Designing a minibinder against the RelE toxin

A binder for this site must cover exposed hydrophobic side chains while finding partners for the charged and polar groups beside them. The target is the mRNA-degrading endonuclease RelE of Methylomagnum ishizawai, and the binder has 89 residues. Every structure and outcome here comes from computation, and no affinity has been measured.

Target: MVTISPQAAIAIRSLLPQDRNRIEYQTHLLARFPDDEYILRHVQRLTGEKSTYLLRATPELRILFRYEQGETEVLDVVAHRRLEKMFYSVY

Starting binder: QPLEFFRRLMIPLRLEGLSPEQRREARRIYARGARRVARSPAESARESVEAAYEEALRVLHELFARGLLSERDVETQLVRIMIFLQRYR

Each step makes substitutions in the binder and compares the variant with the parent, the best design so far.

1. Binder Phe64, in helix 3, rests on target Phe87. Is F64Y expected to increase affinity? No, little change is expected. Tyrosine keeps the ring contact, and its hydroxyl seems to add nothing. The parent stays.

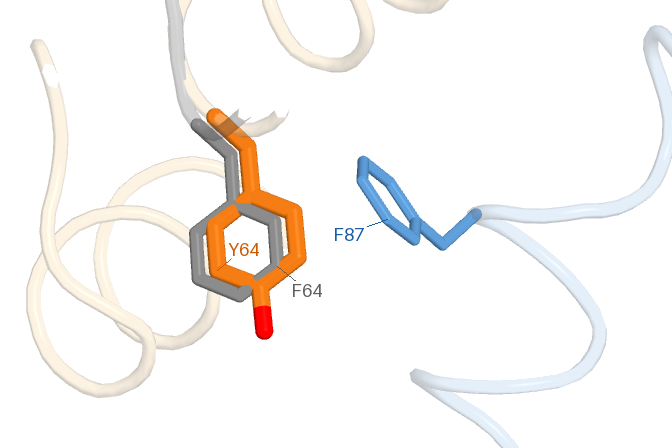
F64Y beside target Phe87, with the old side chain gray, the new one orange and target residues blue. Dashes in these pictures mark polar contacts in a single prediction; only those that persist from model to model count as bonds in the text.

2. Binder Leu60, in helix 3, only grazes target Phe87. What does L60V do to binding? It is predicted to weaken it, so leucine stays. Valine actually packs against that ring, so the contacts do not explain the loss. Leucine may better support the binder's own fold.

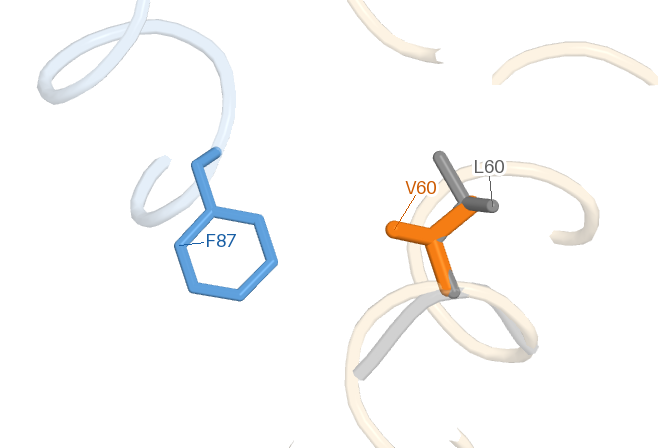
L60V beside target Phe87.

3. Suppose a colleague thinks L60K, at the same lightly touching position, binds more poorly than the parent. Does the prediction agree? Yes, by a large margin. Lysine still only grazes target Phe87, and binder Ile81 loses target Met86. A charge probably suits these hydrophobic surroundings poorly.

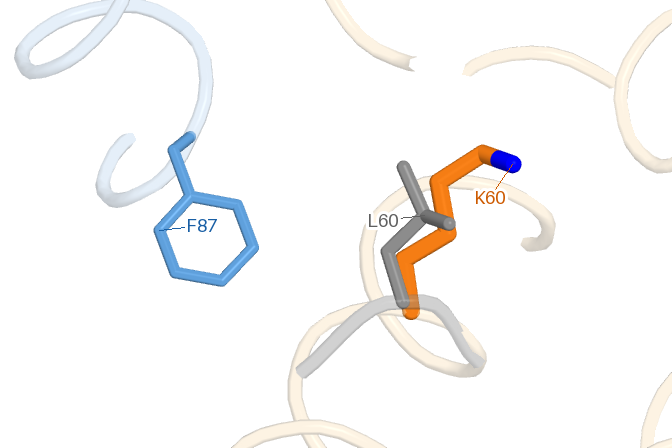
L60K beside target Phe87.

4. Binder Leu57, in helix 3, packs against target Val90. Does L57I make the binder stick better? Yes, predicted binding improves, and this becomes the parent. Isoleucine reaches target Phe87 as well as Val90. Binder Tyr53 gains hydrogen bonds to the target's Ser89 and Met86 backbone, and binder Pro12 gains a backbone bond to target Thr47. The different branching probably seats the helix more snugly.

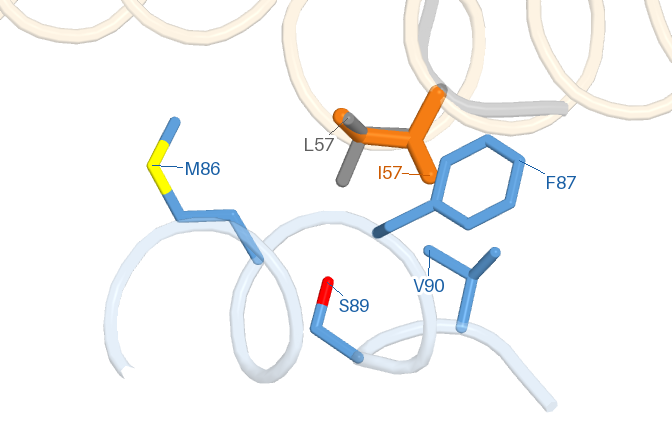
L57I with target Met86, Phe87, Ser89 and Val90.

5. Binder Tyr53 makes those new hydrogen bonds, while in helix 4, Glu75 and Arg80 form salt bridges with target Arg62 and Glu49, respectively. Are Y53H, E75Q and R80N together expected to raise affinity? No, a large decrease is expected. Gln75 still hydrogen-bonds to target Arg62 and His80, but His53 and Asn80 hardly reach the target. Losing both salt bridges is a plausible cause, though no substitution is isolated.

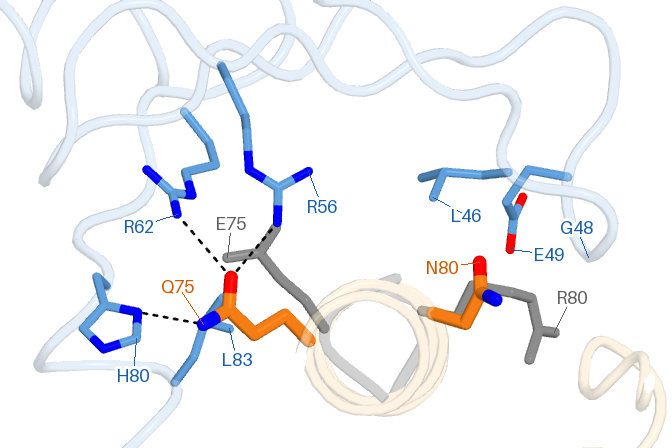
E75Q and R80N with target residues including Glu49, Arg62 and His80.

6. Binder Arg14 lies in a loop, against target Thr47. What does R14H do? Predicted binding holds steady, and the parent stays. Histidine only brushes that threonine and binder Pro12 loses its bond to it, suggesting that this loop contributes little.

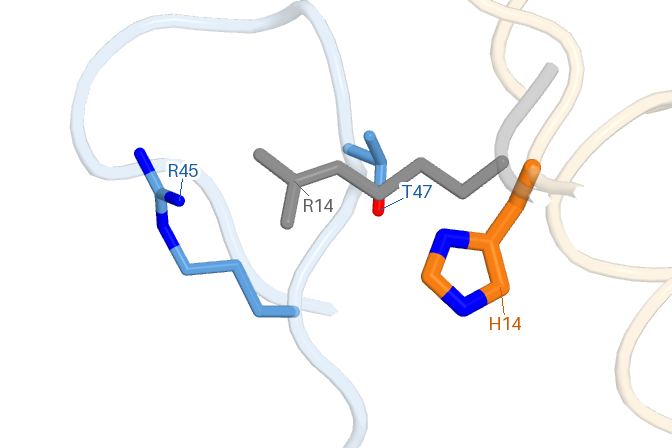
R14H near target Arg45 and Thr47.

7. Binder Glu54 touches target Val90, Glu75 pairs with target Arg62, and Leu78 nestles among target Leu83, Met86 and Phe87. Would a colleague be right to expect poorer binding from E54R, E75M and L78F? Yes, the prediction is far worse, with no reliable placement of the binder. The lost salt bridge or a crowding ring could be responsible, but the three effects cannot be separated.

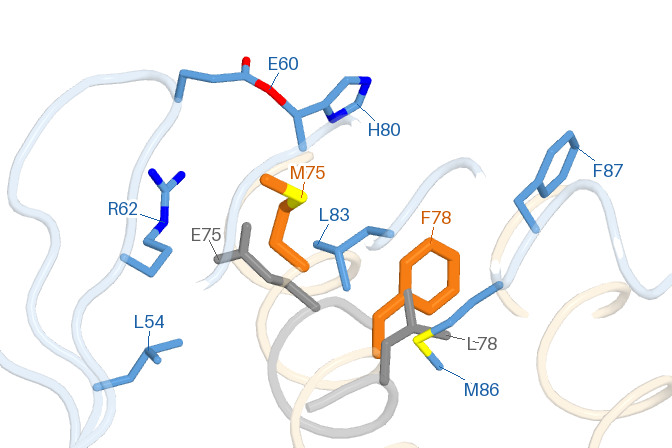
E75M and L78F with target residues including Arg62, Leu83, Met86 and Phe87.

8. Binder Tyr53 bonds to target Met86 and Ser89, Leu78 sits in the hydrophobic patch, and Arg87 pairs with target Glu49. Do Y53F, L78F and R87N improve binding? No, predicted binding is much worse, again without a trustworthy complex. L78F recurs from step 7, making it a suspect, although the other substitutions remove polar contacts.

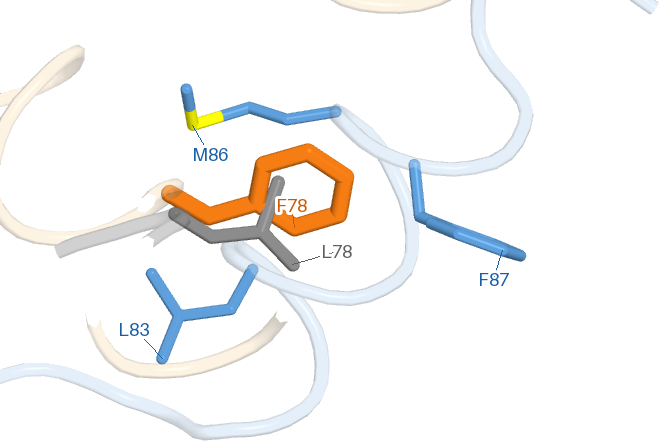
L78F with target Leu83, Met86 and Phe87.

9. Binder Leu60 and Gln77 lightly touch target Phe87 and Thr47, respectively, and Glu75 holds target Arg62 and His80. Are L60G, E75A and Q77Y expected to increase affinity? No, a steep fall is expected, and the binding geometry is uncertain. Glycine may destabilize helix 3, and alanine cannot form a salt bridge, but neither is tested alone.

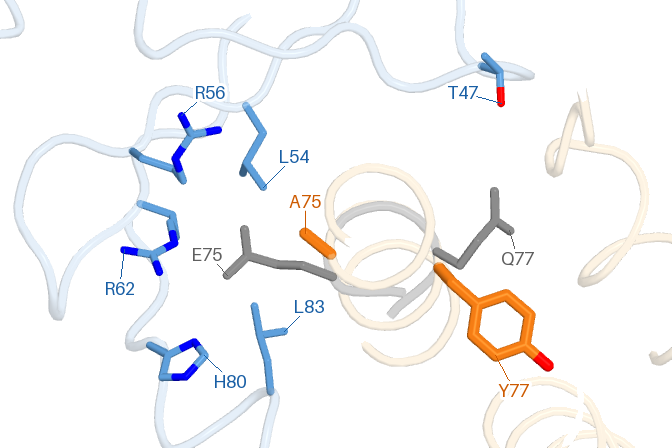
E75A and Q77Y laid onto the parent's pose, with target residues including Thr47, Arg62 and His80.

10. Binder Tyr53 bonds to target Met86 and Ser89, Asp73 bonds to target Gln44, and Met82 lies across target Val78, Arg82 and Met86. What do Y53G, D73E and M82A do? They weaken predicted binding. Gly53 makes no lasting contact, Glu73 scarcely reaches the glutamine, and Ala82 keeps only target Met86. Reduced packing and a more flexible helix may both contribute.

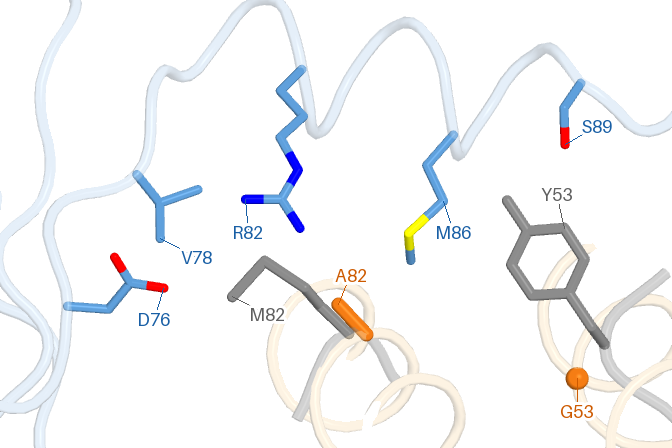
M82A and Y53G with target residues including Val78, Arg82, Met86 and Ser89.

11. Binder Glu75 pairs with target Arg62, while Leu78 and Ile81 both touch target Met86. Is a colleague justified in expecting E75D, L78Y and I81V to bind more poorly? Yes, a large loss is predicted, and no dependable complex emerges. Aspartate keeps the charge but may be too short, and tyrosine may be too bulky. Both explanations remain guesses.

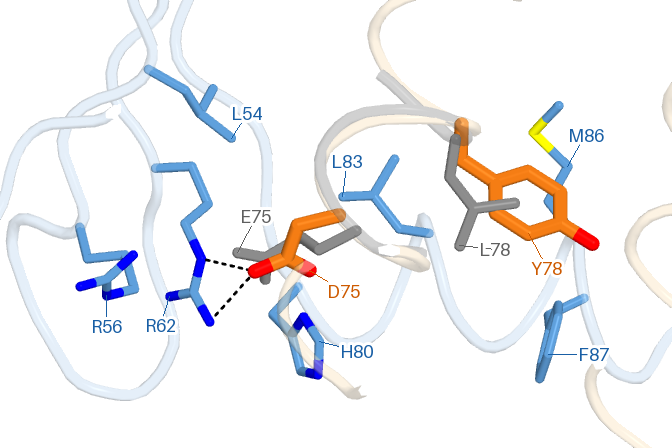
E75D and L78Y with target residues including Arg62, His80, Leu83, Met86 and Phe87.

12. Binder His61, in helix 3, packs against target Phe87, Tyr88 and Tyr91 and hydrogen-bonds to the Phe87 backbone. Does H61Y make the binder stick better? No, modelled binding worsens. Tyrosine keeps the aromatic contacts but loses the hydrogen bond, as binder Tyr53 loses its own to target Met86. The position seems to need a suitably placed donor.

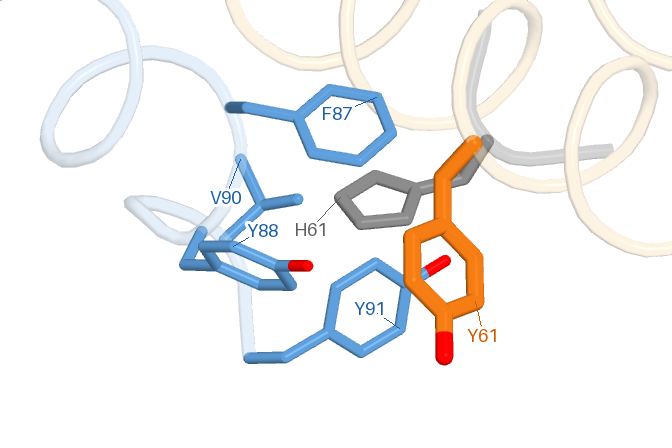
H61Y with target Phe87, Tyr88, Val90 and Tyr91.

13. Binder Arg14 still lies against target Thr47. Is R14I expected to increase affinity? No real change is expected, so the parent stays. Isoleucine keeps the contact, while binder Pro12 loses some of its own. As with histidine, the positive charge appears dispensable.

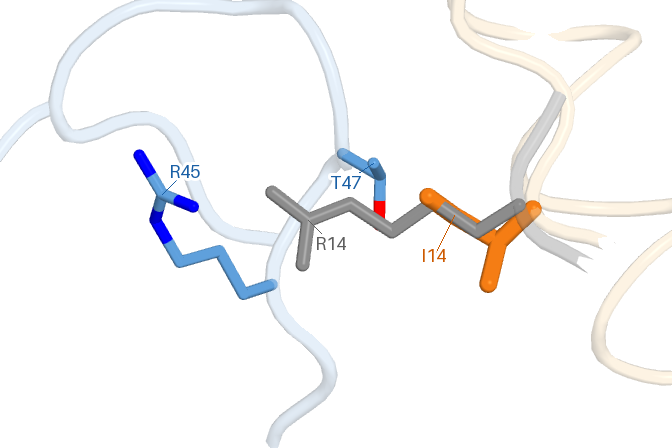
R14I near target Arg45 and Thr47.

14. Binder His61 and Phe64 both meet target Phe87, and Thr76 touches target Gln44 and Leu46. What do H61Q, F64H and T76E do? Predicted binding is about the same, and none is carried forward. Gln61 bonds to the backbone of target Phe87 and Val90, His64 keeps the ring contact, and Glu76 bonds to target Thr47. This fits the need for a donor at 61, though gains and losses may cancel.

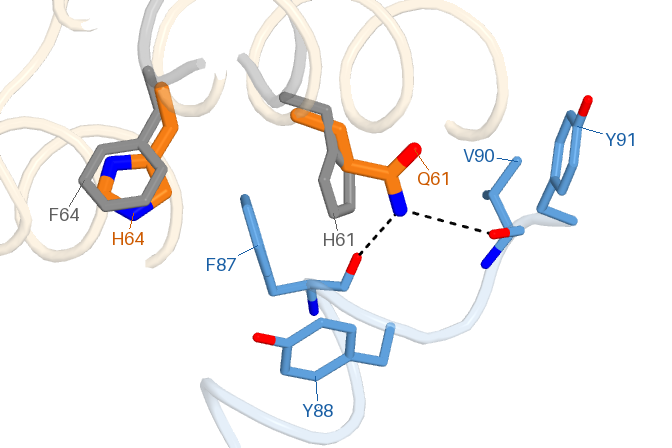
H61Q and F64H with target Phe87, Tyr88, Val90 and Tyr91.

15. Binder Ala42 sits in a loop with no lasting target contact. Is a colleague right that A42S binds more poorly? No, predicted binding is comparable, and the parent stays. Serine also makes no steady contact, which probably explains the indifference.

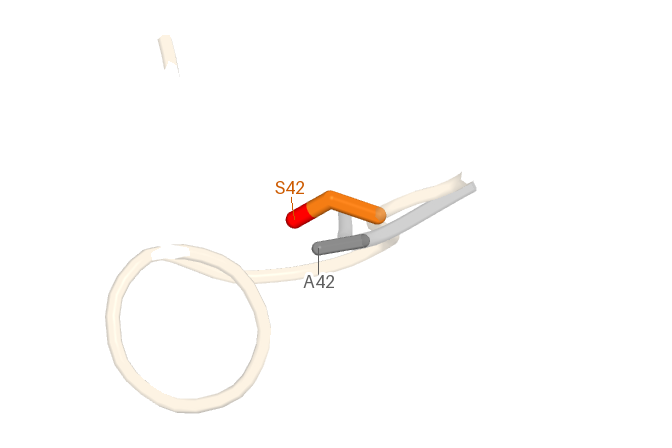
A42S, with no target residue near enough to draw.

16. Binder Arg14 touches target Thr47, Tyr53 bonds to target Met86 and Ser89, and the binder's own Tyr88 has no steady partner on the target. Do R14H, Y53V and Y88N improve binding? Yes, an improvement is predicted, and all three enter the parent. None of the new residues holds the target, but binder Ile57 gains target Met86 and binder His61 bonds to target Tyr91. Helix 3 may settle better. R14H alone was neutral, and the credit cannot be assigned, but Tyr53's hydrogen bonds appear unnecessary.

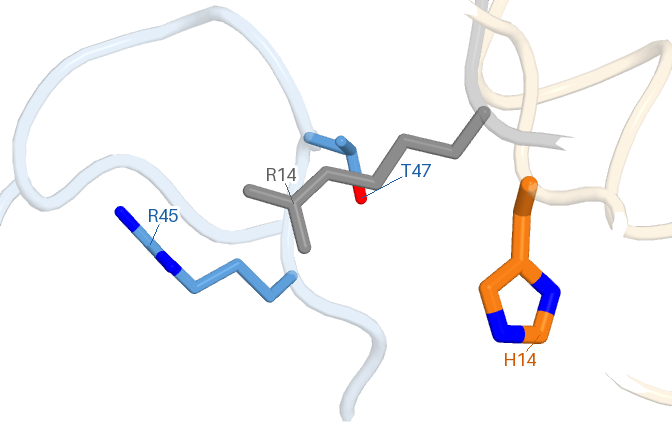
R14H near target Arg45 and Thr47.

17. Binder Thr76, in helix 4, packs against target Gln44 and Leu46. Is T76A expected to increase affinity? No, it is expected to stay about level, so threonine remains. Alanine only skims those residues and target Arg56, suggesting that this packing matters little.

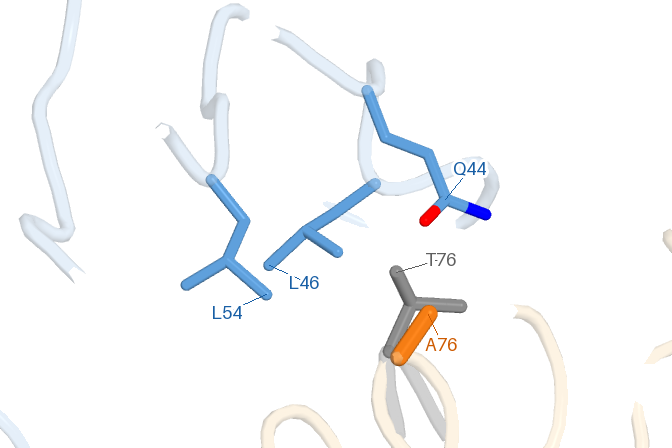
T76A with target Gln44, Leu46 and Leu54.

The best design comes from step 16 and carries R14H, Y53V, L57I and Y88N. It is predicted to bind better than the starting binder, with a confidently modelled interface.

Final binder: QPLEFFRRLMIPLHLEGLSPEQRREARRIYARGARRVARSPAESARESVEAAVEEAIRVLHELFARGLLSERDVETQLVRIMIFLQRNR

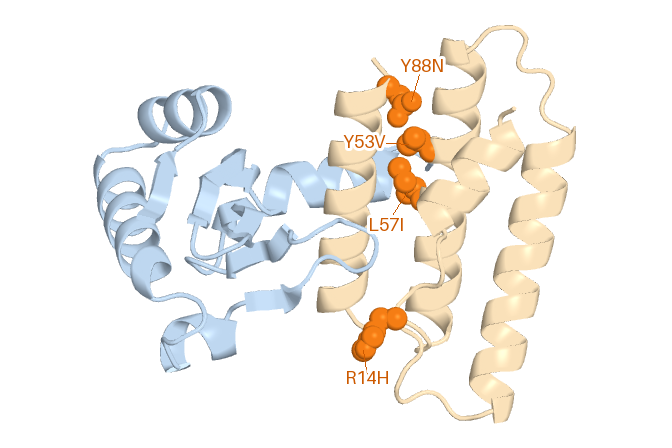
The final complex, with the target pale blue, the binder pale orange and side chains that differ from the start as orange spheres.

The predictions favor hydrophobic cover for target Leu83, Met86, Phe87 and Val90, supplied by binder helices 3 and 4. In the binder, that means isoleucine at 57, leucine at 60 and 78, and a ring at 64. Position 61 favors a hydrogen-bond donor that reaches the target's Phe87 backbone, either histidine or perhaps glutamine. The favored designs also keep binder Met82 against target Val78, binder Glu75 paired with target Arg62, and binder Arg80 and Arg87 paired with target Glu49, although these are only ever changed in combination.

Binder positions 14, 42 and 76 appear tolerant. The predictions argue against valine or lysine at 60 and tyrosine at 61. With less certainty, they also discourage aromatic bulk at 78 and any replacement of Glu75.